# Nanobody substitutions against UniProt O67189

Target, the protein with UniProt accession O67189: METTIFQFQKTFFTKPPKERVFVLHGEEQYLIRTFLSKLKEKYGENYTVLWGDEISEEEFYTALSETSIFGGSKEKAVVIYNFGDFLKKLGRKKKEKERLIKVLRNVKSNYVFIVYDAKLQKQELSSEPLKSVASFGGIVVANRLSKERIKQLVLKKFKEKGINVENDALEYLLQLTGYNLMELKLEVEKLIDYASEKKILTLDEVKRVAFSVSENVNVFEFVDLLLLKDYEKALKVLDSLISFGIHPLQIMKILSSYALKLYTLKRLEEKGEDLNKAMESVGIKNNFLKMKFKSYLKANSKEDLKNLILSLQRIDAFSKLYFQDTVQLLRDFLTSRLEREVVKNTSHGG

Starting nanobody, numbered sequentially rather than by an antibody scheme: QVQLQESGGGLVQPGGSLRLSCAASGFTFSSYDMSWVRQAPGEGREWVSSISDSGGYTYYADSVKGRFTIARDNVKNTLYLLMDSLKSDDTAVYYCAKDEYEWPDYGSFDYWGQGTQVTVSS

Co-folded model of the target and the binder:
Amino acid sequence: METTIFQFQKTFFTKPPKERVFVLHGEEQYLIRTFLSKLKEKYGENYTVLWGDEISEEEFYTALSETSIFGGSKEKAVVIYNFGDFLKKLGRKKKEKERLIKVLRNVKSNYVFIVYDAKLQKQELSSEPLKSVASFGGIVVANRLSKERIKQLVLKKFKEKGINVENDALEYLLQLTGYNLMELKLEVEKLIDYASEKKILTLDEVKRVAFSVSENVNVFEFVDLLLLKDYEKALKVLDSLISFGIHPLQIMKILSSYALKLYTLKRLEEKGEDLNKAMESVGIKNNFLKMKFKSYLKANSKEDLKNLILSLQRIDAFSKLYFQDTVQLLRDFLTSRLEREVVKNTSHGG
Amino acid sequence: QVQLQESGGGLVQPGGSLRLSCAASGFTFSSYDMSWVRQAPGEGREWVSSISDSGGYTYYADSVKGRFTIARDNVKNTLYLLMDSLKSDDTAVYYCAKDEYEWPDYGSFDYWGQGTQVTVSS
């Protein structure tokens, strides 16, 4: 089965199909995220996330199996990220690919969603295991929405709030965001709040409001603030990143990578390695990045970095095993660190 | 006002062919993906086929793949379904449908026409 995400989400939530395994891919990632959010709402504690770059073969096959009779008869939704990395772990062994296809074909009581962060090319869809999944399961594509369609969605949202948007203001907003649905969500929500009393938006007002929101939110700013222990600012930037639709996995991936590199650098320094050579050995070759890492090493002890790595592993595990929201777990971590800083300052000053 | 008017249904023998048409008005037709859905008596609605806004991508349910062809004419604002090798299982009311997305919240597909009856019997 091959279909669009619009048709799939309508049919899946009303009369679930007989197929049990689906591949989600496409250029319009916002639509996939929206589908998965509704899926998580429907399945609650029976919504399970697997990370193909982090699980073993046995953990993967166990998660796809039916639960024990004591674990209940209720179906689960199993969502798989980084499936390409899982395939790399299997290697080129034909026998292991055949086992994977057999397991996926025989999923009986659960739904399995293999999620890609881009549109797959025809070659990828025609290759195993996805070729076989297309025959016994489904391929669901989230194609990019047309510019006119996105314009009409934005206009509809302003009309629902009783807000009149001047045509040049609307065109400016669409051009500024590049017709990106996630960025548009954030800007439109701010503009609605701004215009809640006046009920009209002019070009000058959009330029003022949209300009001030569009500045300087990126994952590296968050990571920088966290590693320099500015937890209050880090929390604000995290909220902005999530509001801009940055995937929490992207945040976790970059932060974990930096934490591991910093811990390795601490160990290499203890062994007497030259810091510049050590940085190059973990892939840090750019002079600007070398300067930033030196600042991070200064701000964090080896114990600080070990505890950070363990906390990130716990956040990742709870997200995968207990249906916990990665964003909330990360917020809780930062709030706990900020509270520890307040206790230190109060004790010192007191 | 969105309007979708299906036509071209009828009675046909097994192995026969029909061409369905859907005249669209009240929206910019060329900016929307379009679909055919069908409903047999006593059954729920079944998705049949979809076509992208430009016509560059087409999708088919497995039950009709190789037998049905979806097409669109963005100058005439018309959607088509060419049905070949018809079977009794194809007997249904066929609806032209505008693919709709509620933003920023999760939306549903809300716009389709009155339908056209297709009956395949010997």

All structures and effects on binding described here are computed predictions, presumably reasonable guesses but not measurements.

## Candidate 1: E100D, P104D, D105L, Y106S

The starting binder has no reliable placement on the target. What happens when its CDR3 loop receives E100D, P104D, D105L and Y106S?

Prediction: The candidate scores just as poorly, but it becomes the parent sequence, the design on which further substitutions are made. Its placement remains too uncertain to assign contacts.

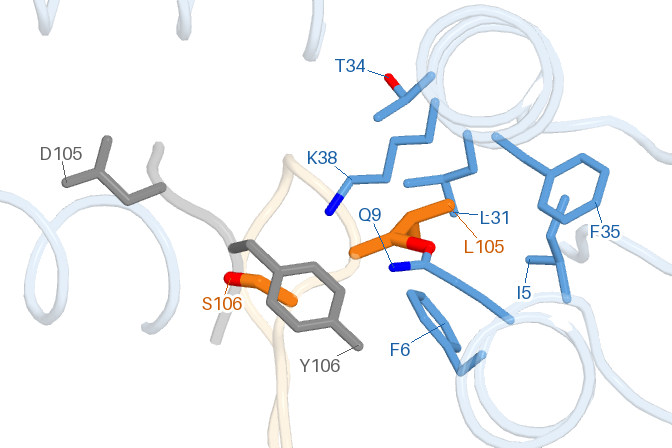
D105L and Y106S near target F6, L31 and K38, with the old binder overlaid on the new pose (old side chains gray, new orange, target residues blue). In every panel, a dashed line is a polar contact in that particular model; the discussion ignores those that don't recur across predictions.

## Candidate 2: S31Q

What does S31Q do, lengthening a polar CDR1 side chain that has no dependable contacts?

Prediction: The result is equally poor, and the binder still lacks a settled position. S31 stays.

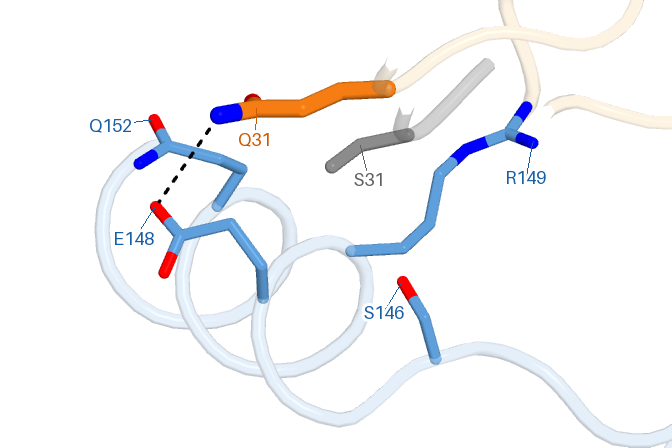
S31Q with target S146, E148, R149 and Q152.

## Candidate 3: Y32L

The partners of neighboring binder Y32 are also uncertain. How does Y32L, trading its ring for an aliphatic branch, fare?

Prediction: It scores level with the poor parent sequence and yields no interpretable interface. Y32 stays.

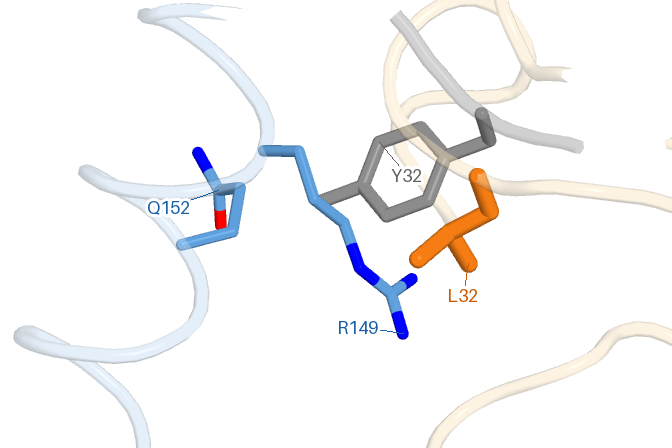
Y32L with target R149 and Q152.

## Candidate 4: E102Y

What follows from E102Y, which replaces a CDR3 acid of uncertain placement with an aromatic residue?

Prediction: The substitution scores slightly above the parent sequence and is kept. Y102 lies against target K156, so the ring may offer a surface for the lysine's hydrocarbon stem.

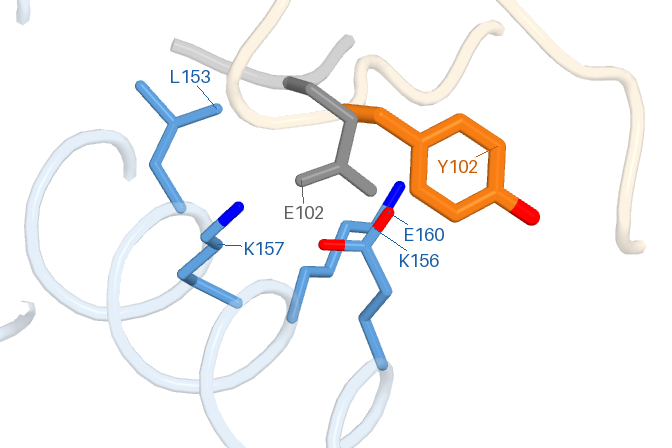
E102Y with target L153, K156, K157 and E160.

## Candidate 5: Y57H, D99E, Y102D, L105F, S108E

In CDR2, Y57 rests on target E2, T3, T4 and V141. In CDR3, D99 pairs with target K10, Y102 and marginally S108 meet target K156, and L105 contacts target F6, Q9, L31, T34 and F35. What do Y57H, D99E, Y102D, L105F and S108E do together?

Prediction: The set is predicted to be advantageous and is carried forward. F105 occupies much the same patch, exchanging target F35 for K38, and E99 hydrogen-bonds to target Q7. H57 only grazes target K119 and N143, E108 has no steady partner, and D102 sits near the like-charged target E160. Binder W47 gains packing against target Q7. The larger F105 may fill its partly hydrophobic site better, but no single substitution can be credited.

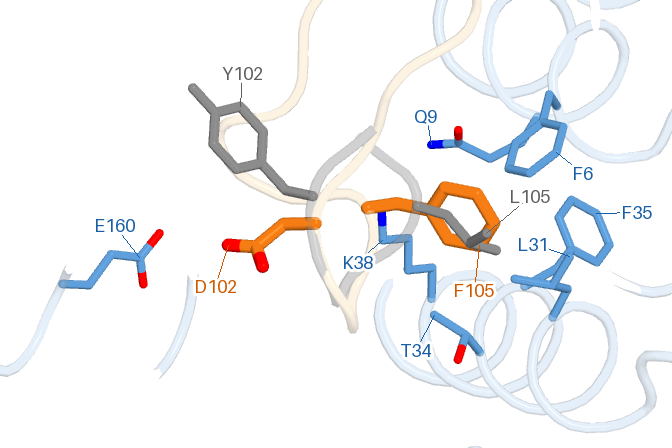
L105F and Y102D with target F6, L31, T34, K38 and E160.

## Candidate 6: S106T, G107A

In CDR3, S106 only brushes target K38, and G107 has no lasting contact. What comes of adding a methyl group to each through S106T and G107A?

Prediction: The pair scores far above the parent sequence and is adopted. T106 hydrogen-bonds to target K38, while A107 nestles against target F6, Q9 and K10, its backbone bonding to Q9. Elsewhere, binder W103 gains hydrogen bonds to target K185 and E189, and binder D33 pairs with target R149. A branched threonine and the removal of glycine both restrict the backbone, which plausibly steadies the whole loop.

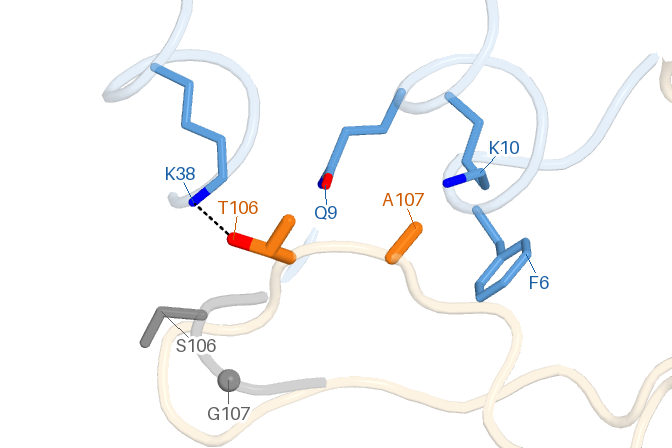
G107A and S106T with target F6, Q9, K10 and K38, the old binder overlaid on the new pose.

## Candidate 7: D62R

Framework D62 has no consistent target partner. What does reversing its charge with D62R do?

Prediction: The substitution is predicted to be tolerated, scoring about the same, and is not kept. R62 forms a salt bridge with target E19, leans on target M1 and bonds to the backbone of target G137. These contacts may be too exposed to solvent to add much.

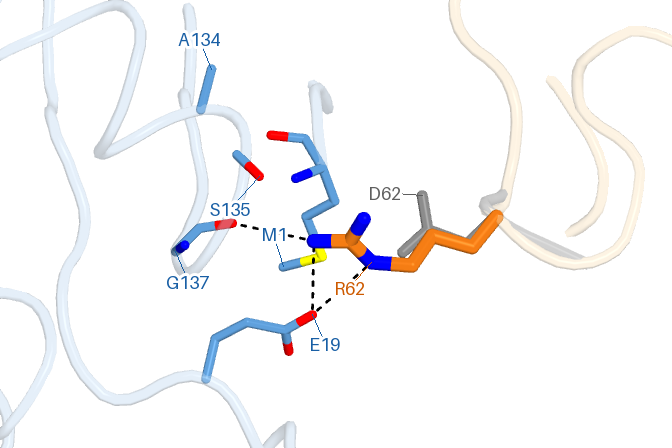
D62R with target M1, E19 and G137, the old binder overlaid on the new pose.

## Candidate 8: E99I, T106D, F109V

Within CDR3, E99 touches target F6, T106 hydrogen-bonds to target K38, and F109 covers target F6 and K10. How do E99I, T106D and F109V fare?

Prediction: They score below the parent sequence and are dropped. D106 makes a salt bridge with target K38, but I99 only skims target F6 and Q7, and V109 retains only target K10. Thinner packing around target F6 may outweigh the new charge pair.

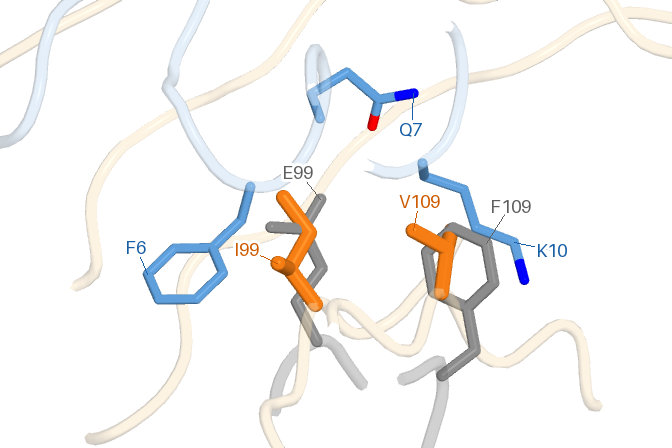
F109V and E99I with target F6, Q7 and K10.

## Candidate 9: K98R, E108Y, Y111H

K98 and Y111, at the ends of CDR3, lack steady target contacts, while binder E108 grazes target F6. What is the effect of K98R, E108Y and Y111H?

Prediction: The combination is predicted to be probably damaging and is set aside. R98 and H111 find no partners, and Y108 only brushes target F6, K10 and K156. Binder D33 loses its salt bridge to target R149, though the contacts give no firm explanation.

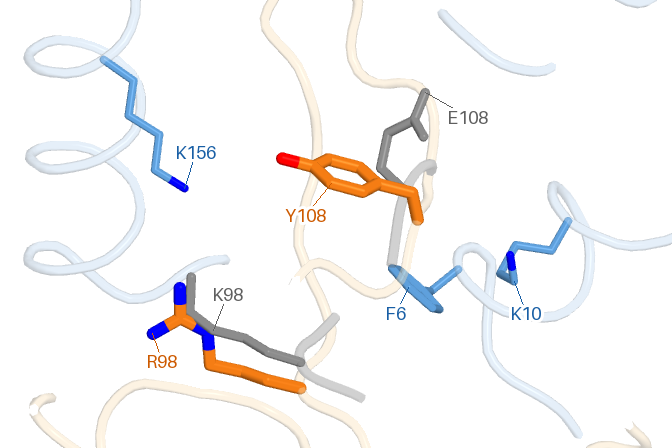
E108Y and K98R with target F6, K10 and K156.

## Candidate 10: S50Y, Y101F, D104E

S50 in CDR2 scarcely reaches target Q7. In CDR3, Y101 sits against target F6, L31 and L145, while D104 pairs with target K185 and makes a backbone hydrogen bond to target K38. What happens with S50Y, Y101F and D104E?

Prediction: This candidate scores above the parent sequence and replaces it. Y50 rests on target T4, and F101 contacts target F6, L145, R149 and L153. E104 preserves both interactions despite nearing the acidic target E189, and binder D100 takes over from D33 in pairing with target R149. Added packing at 50 and a less polar ring at 101 may both help.

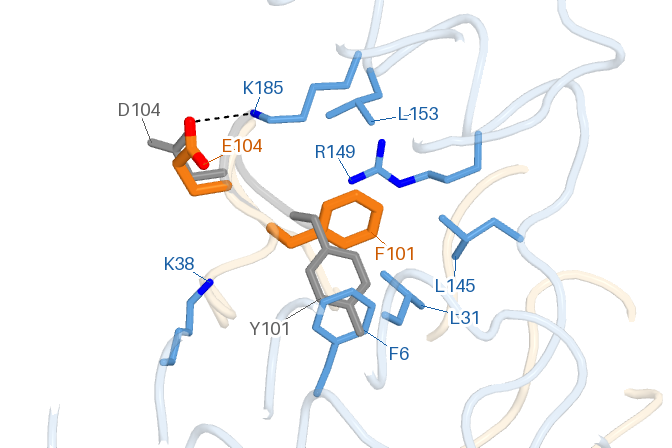
Y101F and D104E with target F6, K38, L145, R149, L153 and K185.

## Candidate 11: W103Y

W103 in CDR3 lies among target L153, V154, K157, K185, V188 and E189, hydrogen-bonding to E189 and through its backbone to K185. What does the smaller ring of W103Y do?

Prediction: The substitution is predicted to be damaging, so W103 stays. Y103 keeps the backbone bond but loses target V154, V188 and E189. This site between helices appears to suit the indole's breadth and its NH donor.

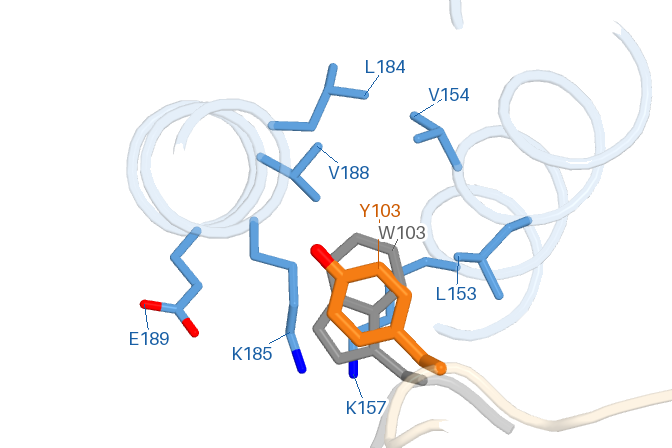
W103Y with target L153, V154, K157, K185, V188 and E189.

## Candidate 12: H57E, E108Y

H57 in CDR2 now rests against target N143, and E108 in CDR3 just reaches target K156. How do H57E and E108Y perform?

Prediction: They score below the parent sequence and are discarded. E57 pairs with target K119 and hydrogen-bonds to target N143, while Y108 skims target K10 and K156. Binder Y59 loses its own bond to N143, so E57 may be displacing a useful interaction, but its effect is not isolated.

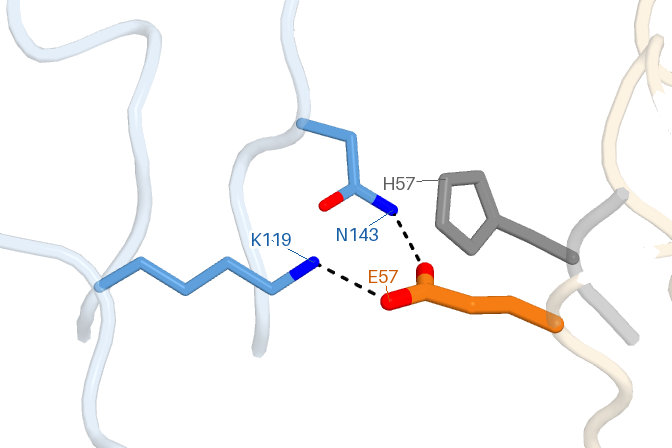
H57E with target K119 and N143.

## Candidate 13: K98R

Binder K98 still has no steady target contact. What does K98R do alone?

Prediction: It is predicted to be damaging, and K98 remains. R98 approaches the positive target K156, and binder W47, D53 and H57 lose contacts. Repulsion may contribute, but it does not appear in candidate 9, so a disturbed loop base is also plausible.

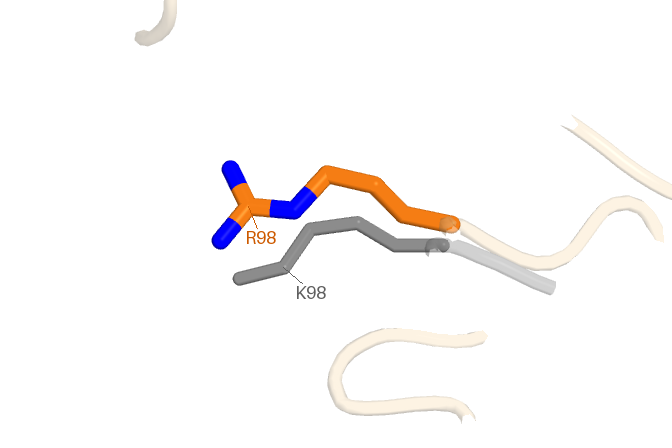
K98R, with no target residue near enough to draw.

## Candidate 14: E108Y

Binder E108 makes only glancing contact with target K156. What about E108Y by itself?

Prediction: It scores below the parent sequence and is not retained. Y108 likewise only grazes that lysine. Binder S31 gains contacts, but W47 and Y50 lose their packing against target T3, Q7 and T4, suggesting an unfavorable shift away from the target's N-terminal segment.

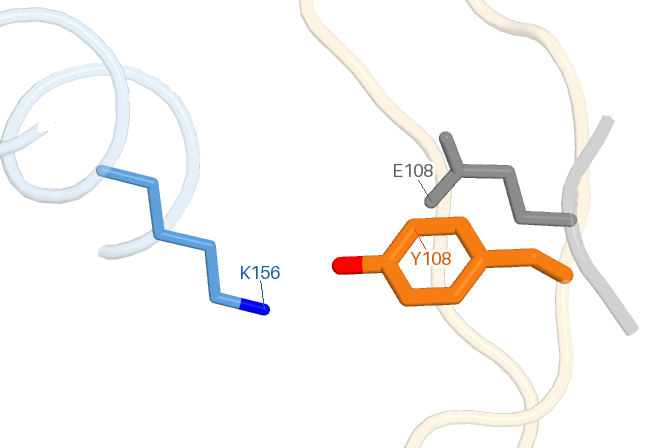
E108Y with target K156.

## Candidate 15: D33E, D100E, E108Y

D33 in CDR1 currently lacks a steady partner. In CDR3, D100 forms salt bridges with target R149 and K156, and E108 brushes that lysine. What results from D33E, D100E and E108Y together?

Prediction: The combination is predicted to be advantageous and is kept. E33 forms a salt bridge with target R149, E100 maintains both bridges, and Y108 hydrogen-bonds to target K156. Binder E99 also pairs with target K10. Because E108Y alone scores lower, the longer acids probably supply the gain or create a setting that suits the tyrosine.

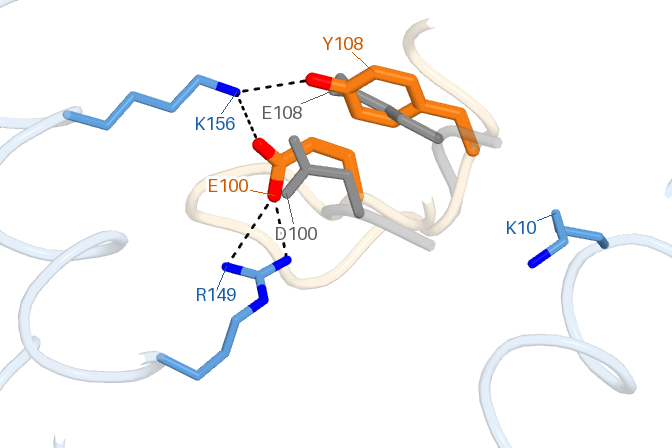
D100E and E108Y with target K10, R149 and K156.

## The resulting design

Candidate 15 is the best overall, scoring far above the start with a confidently predicted interface.

Its sequence: QVQLQESGGGLVQPGGSLRLSCAASGFTFSSYEMSWVRQAPGEGREWVSYISDSGGHTYYADSVKGRFTIARDNVKNTLYLLMDSLKSDDTAVYYCAKEEFDWEFTAYFDYWGQGTQVTVSS

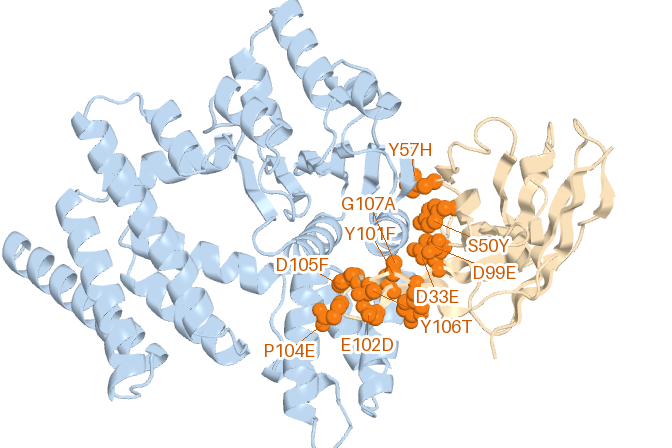
The whole final complex, with the target pale blue, the binder pale orange and side chains that differ from the start as orange spheres.

## What does this target want from a binder?

The predictions favor a CDR3 that lays aromatic side chains against the target's helices. Binder F101 and F105 share target F6 and L153, while W103 reaches target V188 and E189. Threonine at 106 with alanine at 107 brings the largest step, possibly by shaping the loop.

Around this core, they favor glutamates at binder 33, 99, 100 and 104, facing target R149, K10, K156 and K185, and aromatics at binder 47, 50 and 59 along the target's N-terminal strand. Most of these preferences rest on grouped substitutions or modelled contacts alone.

They disfavor tyrosine at 103, arginine at 98, tyrosine at 108 without the longer acids at 33 and 100, and probably any thinning of the packing around target F6. A new salt bridge is no assurance of better predicted binding, as the candidates carrying R62, D106 and E57 show.